The target is the UPF0122 protein IAD46_01350 from the Terrabacteria group.

Target sequence: MTIEKRAELIDCYDAYRSLLTPKQQIYFEAYYFDDWSITEIALNHAVSRNAVFDQIKRVSAILEEYEEKLAFIAKRKKIEELDIPQSIKEKILEIIKE

Starting nanobody, numbered sequentially along the chain: QVQLVESGGGLVQAGDSLRVSCAGSGFSSSFKLMGWFRQAPGKEREFVASIRLSGLILYADSVRGRFTISRDNAESMMYLQMNSLKPEDTAVYYCAASSSSSSSSRKASNYAYWGQGTQVTVSS

Predicted structure:
């Protein structure tokens, strides 16, 4: 995974985390944010390493599908680039972040 | 505006238990990460425990099995139950919070909001 793809995936997680189950959130956060190894996650949840790997890949694919369909990240970037007062941008972005 | 206030610190003897609390004001479910750090005299602030909105919990090795972190989002509270206290647990304990989920819970620099601290002293 490239640095750019990792950064995009993290942005998608920040945008769409509420649509994931708690288990999906925990696996993603442990792996990507708290640097747990696949083995550590597997031991902690009493599952195989392959099951953990498959779940992390599945969560990643779900997040990418949400952005493909909803384009929240892409739309946010376009709003930030508009030639309008910063106070208006902030109000629009706050509404979208809900 | 966000404020964090710790309470429950005090003087106890080795082997005792103590519960410290962190109350948030201006708080909603926006805190995706909360944690406890501590600082002993002459030492750097160190990670103690963290809890994410997802329920993911981490502990420093020095406290694992003795300390329990929890949070109550409805009451805007976070707790640290400290059992089997040792003199080396003596420190000022700080609660901290971040509105971001995309950073390591172990690094103090990833937390935007901090309380004033509460003193915990464990005598032998």
């Amino acid at each position: 995974m490239t640095i750019e793809k990792r950064a995009e995936l993290i942005d998608c997680y920040d945008a769409y985390r509420s649509l994931l189950t708690p288990k999906q959130q925990i696996y993603f956060e442990a792996y990507y944010f708290d640097d747990w190894s696949i083995t550590e996650i597997a031991l902690n949840h009493a599952v195989s390493r392959n099951a953990v790997f498959d779940q992390i890949k599945r969560v990643s694919a779900i997040l990418e599908e949400y952005e493909e369909k909803l384009a929240f990240i892409a739309k946010r970037k376009k709003i930030e680039e508009l030639d309008i007062p910063q106070s208006i941008k902030e109000k629009i972005l706050e509404i979208i972040k809900e | 505006q966000v404020q964090l206030v710790e309470s429950g610190g005090g003087l106890v003897q080795a082997g005792d238990s103590l519960r410290v609390s962190c109350a948030g004001s201006g708080f909603s479910s926006s805190f995706k990460l909360m944690g406890w750090f501590r600082q002993a005299p002459g030492k750097e602030r160190e990670f103690v425990a963290s809890i994410r909105l997802s329920g993911l919990i981490l502990y420093a090795d020095s406290v694992r099995g003795r300390f329990t972190i929890s949070r109550d989002n409805a009451e805007s509270m976070m707790y640290l139950q400290m059992n089997s206290l040792k003199p080396e647990d003596t420190a000022v304990y700080y609660c901290a919070a971040s509105s971001s989920s995309s950073s390591s819970s172990r690094k103090a620099s990833n937390y935007a909001y901090w309380g004033q601290g509460t003193q915990v002293t464990v005598s032998s």

All structures and effects on binding described here are computed predictions, not laboratory measurements.

## Variant 1: S101P

The binder's S101, in CDR3, lightly brushes target residues Y13, D14, R17, E29 and F33. With proline there, the design ranks about level with the start. The ring rests against the target's Y13 and D14, apparently for no net benefit, so the starting design remains the running best.

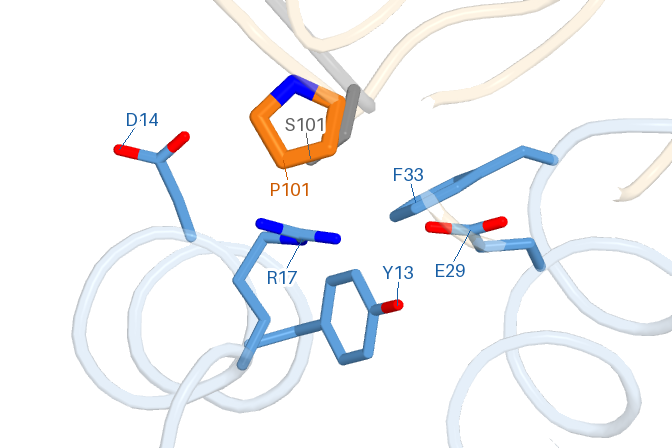
S101P near target Y13, D14, R17, E29 and F33, with the old side chain gray, the new one orange and target residues blue. In every panel, a dashed line is a polar contact in that particular model; the text follows the consensus of the predictions, so the two can differ.

## Variant 2: S103G

Further along CDR3, S103 only grazes the target's F33. Changing it to glycine ranks higher and gives a new running best. G103 makes only faint contact with target F33 and D34, which does not explain the gain. Glycine's backbone freedom may help the loop settle.

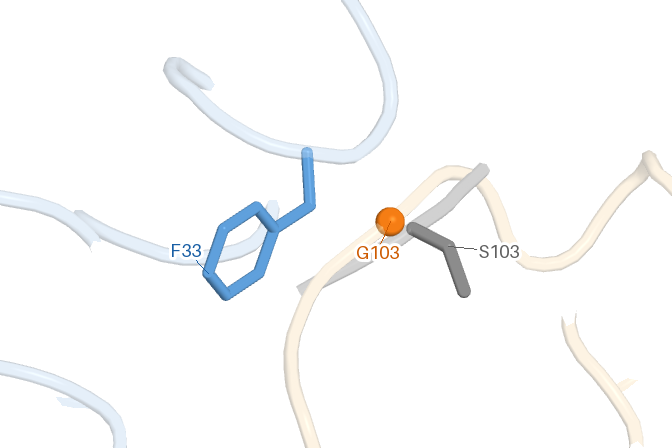
S103G beside target F33.

## Variant 3: S104N

S104, also in CDR3, has marginal contact with the target's F33 and D34. The asparagine variant ranks higher, so it is carried forward along with G103. N104 hydrogen bonds to D35 in a target loop, probably because its longer amide side chain reaches a partner that serine cannot.

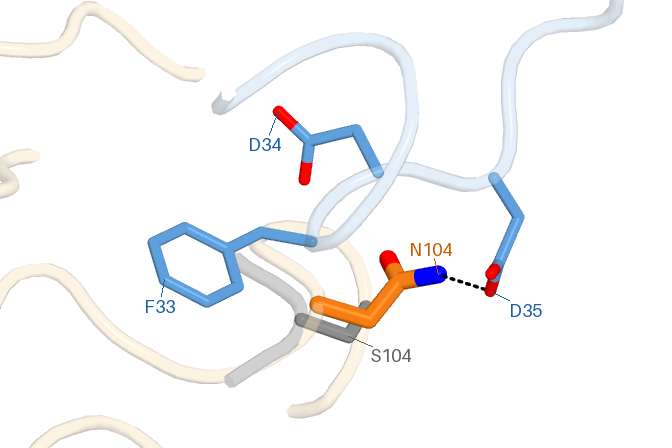
S104N with target F33, D34 and D35.

## Variant 4: R52S, L53W, S54N

These mutations all fall in CDR2. R52 lies against the target's E29 and F33 and forms a salt bridge with D34, while L53 skims target R17. S54 sits against target Q25 and hydrogen bonds to E29.

The variant ranks far lower, and the model cannot place it reliably on the target. Losing arginine's charge beside an acidic patch is a plausible cause, but the three effects cannot be separated.

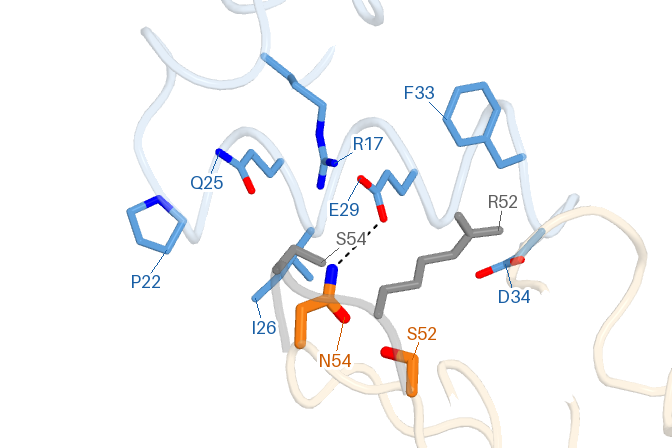
S54N and R52S among target R17, P22, Q25, I26, E29, F33 and D34.

## Variant 5: S54N

Here the only change is at S54, the binder's contact with target Q25 and E29. The result ranks far below the running best.

N54 keeps the hydrogen bond to target E29 but leans on I26 in place of Q25. The binder's R52 gains a salt bridge with E29, while its K32 ends up close to the target's R17, positive against positive. In these surroundings, the larger side chain may nudge the binder into a less favorable position.

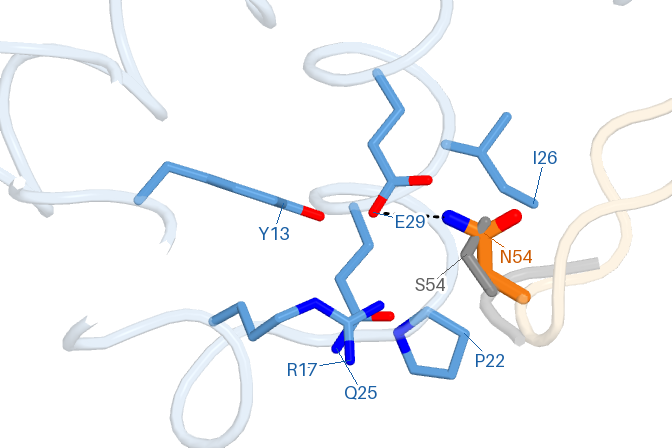
S54N with target Y13, R17, P22, Q25, I26 and E29.

## Variant 6: L53Y, G103F, R106Q

L53 and G103 lie at the fringe, near target R17 and target F33 and D34 respectively. R106, in CDR3, hydrogen bonds to the backbone of the target's D34. Together the three mutations rank much lower.

Neither aromatic ring finds more than a glancing contact, and Q106 loses the hydrogen bond. The binder's S54 also leaves target Q25, and its K32 again approaches the like-charged target R17. Any of these could contribute.

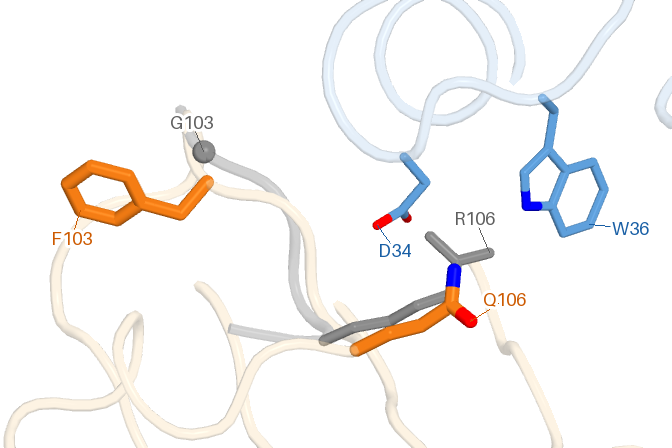
R106Q and G103F near target D34 and W36.

## Variant 7: S54K, L56H, G103M

L56, in CDR2, nestles among the target's I26, E29, A30 and W36. It is mutated along with S54, which contacts target Q25 and E29, and G103, on the edge of target F33 and D34. The ranking falls a long way, and no dependable binding arrangement emerges. Polar histidine may suit the largely hydrophobic patch poorly, though the two enlarged side chains could matter as much.

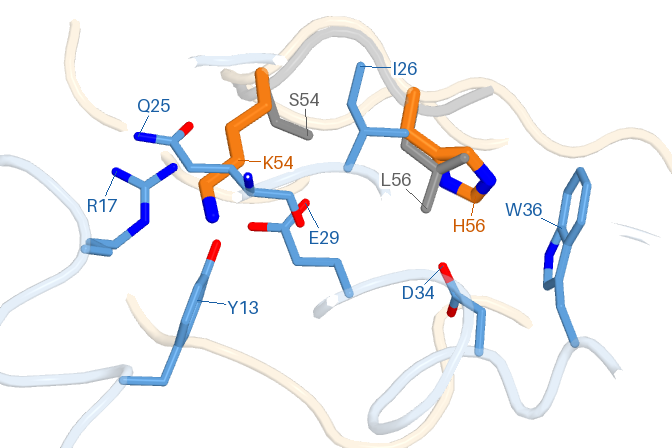
L56H and S54K, laid onto the earlier design's pose, with target Y13, R17, Q25, I26, E29, D34 and W36.

## Variant 8: R106P

This mutation replaces only R106, which hydrogen bonds to the target's D34 backbone. It ranks lower. P106 is left just brushing D34, and the binder's L58 loses its packing against that residue too. Proline cannot donate a hydrogen bond and also restricts the loop, either of which could account for the drop.

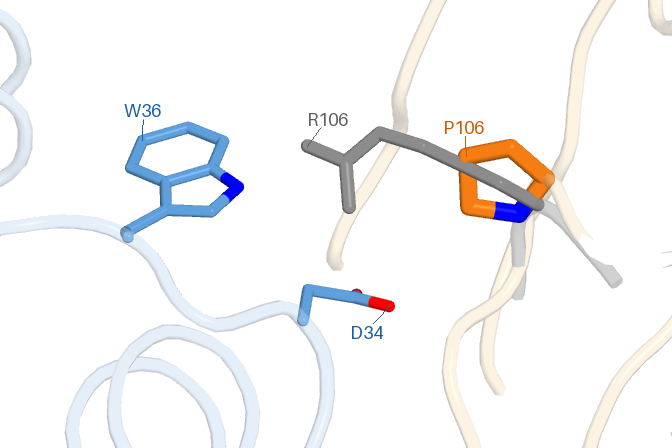
R106P near target D34 and W36.

## Variant 9: I57L, G103L, S105R

I57, in CDR2, grazes the target's W36, and G103 grazes its F33 and D34. S105, in CDR3, hydrogen bonds to target D34 through both backbone and side chain. This combination ranks far lower, with the binder's placement left uncertain. Arginine might seem a natural partner for aspartate, but it may not fit where serine bonds at close range. The other two mutations could also be responsible.

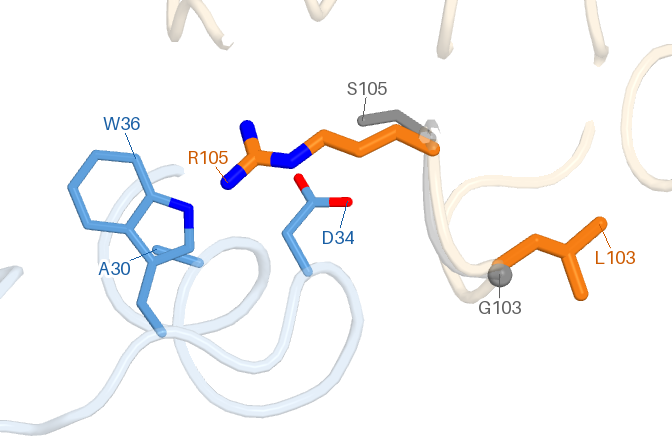
S105R and G103L, laid onto the earlier design's pose, with target A30, D34 and W36.

## Variant 10: L56Y

Tyrosine replaces the leucine that sits among target I26, E29, A30 and W36. The design ranks much lower. Y56 still meets the target's I26 and A30, but trades E29 and W36 for D34, and the binder's K32 comes away from target R17. The long, flat ring probably fits this spot less well than a compact, branched side chain.

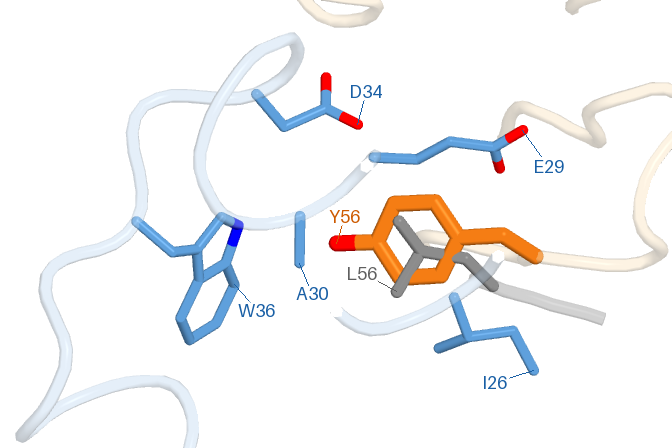
L56Y among target I26, E29, A30, D34 and W36.

## Variant 11: S54T, S102E, N104G

S54 contacts the target's Q25 and E29, S102 in CDR3 rests on target F33, and N104 hydrogen bonds to target D35. Mutating all three ranks far lower and yields no trustworthy complex. Glycine gives up the amide that helped in variant 3, and glutamate brings negative charge to an already acidic surface, but neither is tested alone.

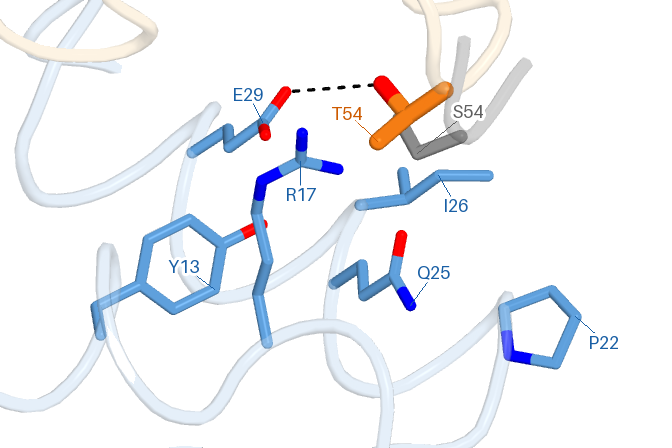
S54T with target Y13, R17, P22, Q25, I26 and E29.

## Variant 12: R106L

Leucine now takes the place of the arginine bonded to the target's D34 backbone. This variant lands far lower in the ranking, and L106 has no consistent contact with the target. Together with R106P, it suggests that the position needs a long hydrogen bond donor.

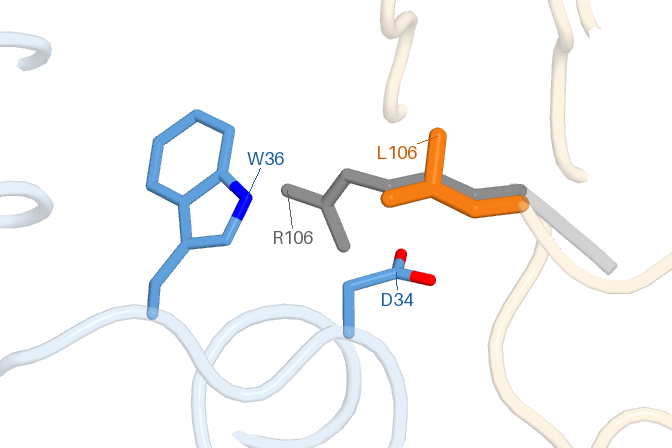
R106L near target D34 and W36.

## Variant 13: S54D

Aspartate replaces the serine that touches target Q25 and hydrogen bonds to target E29. The outcome is a far lower rank, with no convincing placement of the binder. A likely reason is that a donor has become a negative charge right beside E29's carboxylate.

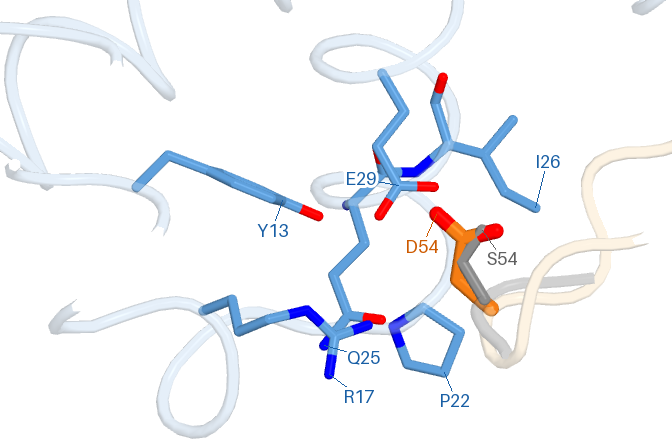
S54D, laid onto the earlier design's pose, with target Y13, R17, P22, Q25, I26 and E29.

## Variant 14: R52Y, L53D, S102R

R52 contacts target E29 and F33 and pairs with D34. L53 skims target R17, and S102 lies against target F33. The triple mutant ranks far below the running best.

Several new contacts look attractive. D53 forms a salt bridge with target R17, although it also sits near the like-charged E29. R102 lies against target I10 and D14 and forms salt bridges with D11 and D14. Y52 touches target E29 and hydrogen bonds to D34, but cannot replace the salt bridge.

Elsewhere, the binder's S101 and N104 lose hydrogen bonds to target D14 and D35 respectively, S101 meets target F33, and K32 nears the positive target R17. The new charge pairs seem to come at the expense of the existing network.

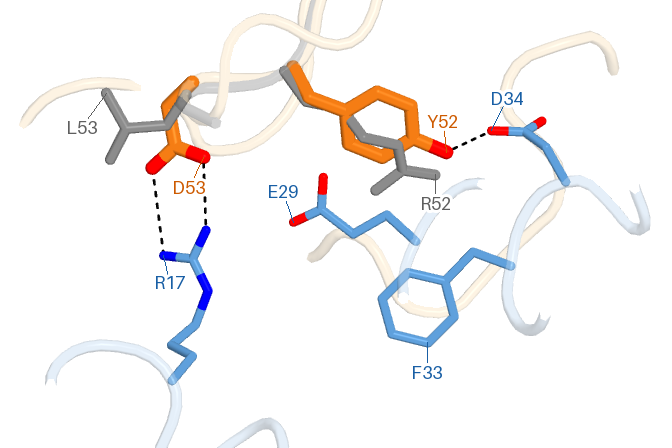
R52Y and L53D with target R17, E29, F33 and D34.

## Variant 15: S54N, L56F, S102L

These mutations alter S54 at target Q25 and E29, L56 in the patch around target I26, A30 and W36, and S102 at target F33. The design ranks much lower, and the prediction settles on no reliable pose. Phenylalanine may misfit as tyrosine seems to, but S54N is also costly by itself, so the cause is unclear.

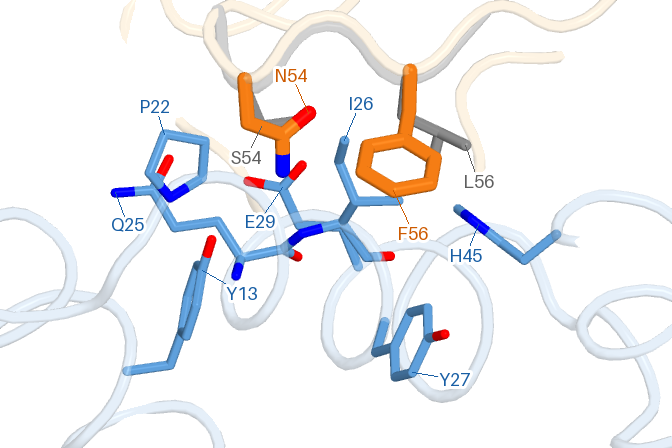
L56F and S54N, laid onto the earlier design's pose, with target Y13, P22, Q25, I26, Y27, E29 and H45.

## Variant 16: L53D, S54N, S102L

L53 skims the target's R17, S54 contacts its Q25 and E29, and S102 rests on its F33. This set ranks higher and becomes the running best.

D53 forms a salt bridge with target R17. N54 fits against target P22, Q25 and I26 and hydrogen bonds to Q25 and E29, while L102 spans target D14 and F33. The binder's R52 adds a salt bridge with target E29 but leaves F33. Its S101 gains contact with target R17 and loses the bond to D14, and its L58 lets go of target D34.

Each of these mutations has appeared in a variant that ranked far lower, so context matters. Perhaps D53 engages target R17 and lets N54 seat properly, while the retained R52 and L56 hold the pose. No single mutation can take the credit.

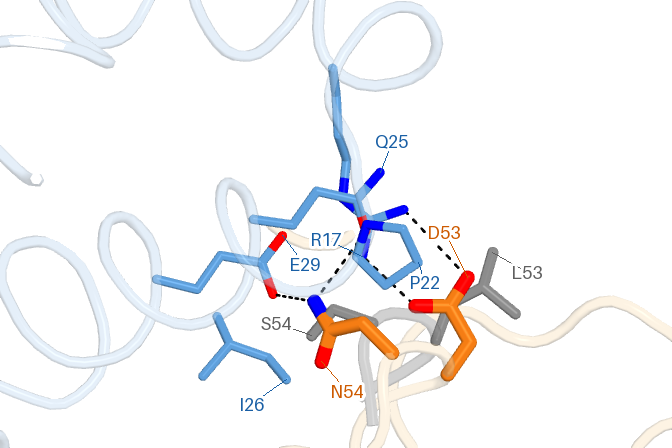
S54N and L53D with target R17, P22, Q25, I26 and E29.

## Variant 17: L102N

L102 lies against the target's D14 and F33. Swapping it for asparagine leaves the rank essentially unchanged, and the running best keeps leucine. N102 only brushes target I10, D14 and F33, while the binder's N104 gains a backbone-to-backbone hydrogen bond with F33. Either that bond compensates or leucine's packing contributes little.

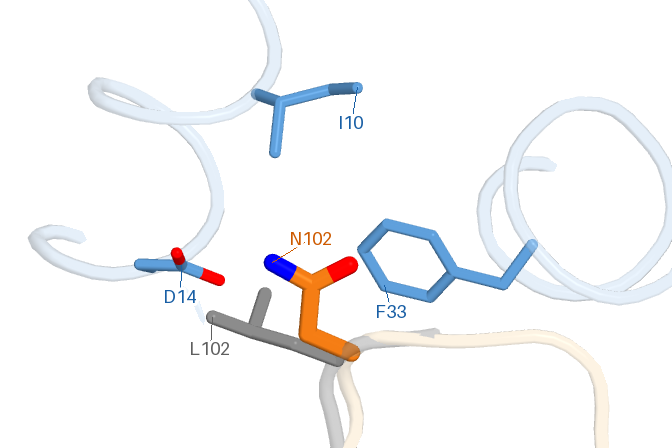
L102N near target I10, D14 and F33.

## What the target wants

The best design overall is variant 16, carrying L53D, S54N, S102L, S103G and S104N. It ranks far higher than the start, and its interface is predicted with confidence.

Final sequence: QVQLVESGGGLVQAGDSLRVSCAGSGFSSSFKLMGWFRQAPGKEREFVASIRDNGLILYADSVRGRFTISRDNAESMMYLQMNSLKPEDTAVYYCAASSSSLGNSRKASNYAYWGQGTQVTVSS

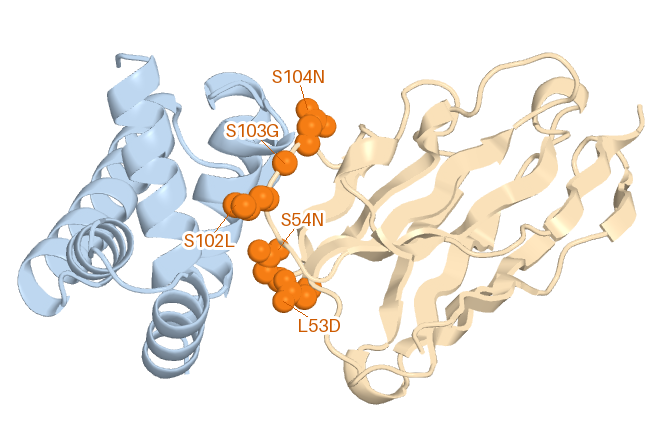
The final complex, with the target pale blue, the binder pale orange and side chains that differ from the start as orange spheres.

In CDR2, the predictions favor a compact hydrophobic residue at 56, with leucine against the target's I26, A30 and W36 and the binder's L58 also covering W36. They favor keeping R52 to pair with target E29 and D34, although it is never mutated alone. Position 54 appears to need a small, neutral hydrogen bond donor for target E29. Serine serves, while asparagine improves the rank only in combination with L102 and with D53, which pairs with target R17. CDR1 contributes K32, lying against that same arginine.

In CDR3, the predictions favor glycine at 103 and hydrogen bond donors facing the target's acidic D34 and D35: N104 for D35, S105 for D34, and R106 for the D34 backbone. Position 102 is more forgiving, accepting leucine or asparagine.

The clearest things to avoid, judging by single mutations, are tyrosine at 56, a negative charge at 54, S54N on its own, and leucine or proline at 106. Bulky residues at 103 and shifts that bring the binder's K32 charge toward target R17 also accompany lower ranks, though their separate effects are unknown. Extra salt bridges do not ensure better predicted binding when existing bonds are lost to make them.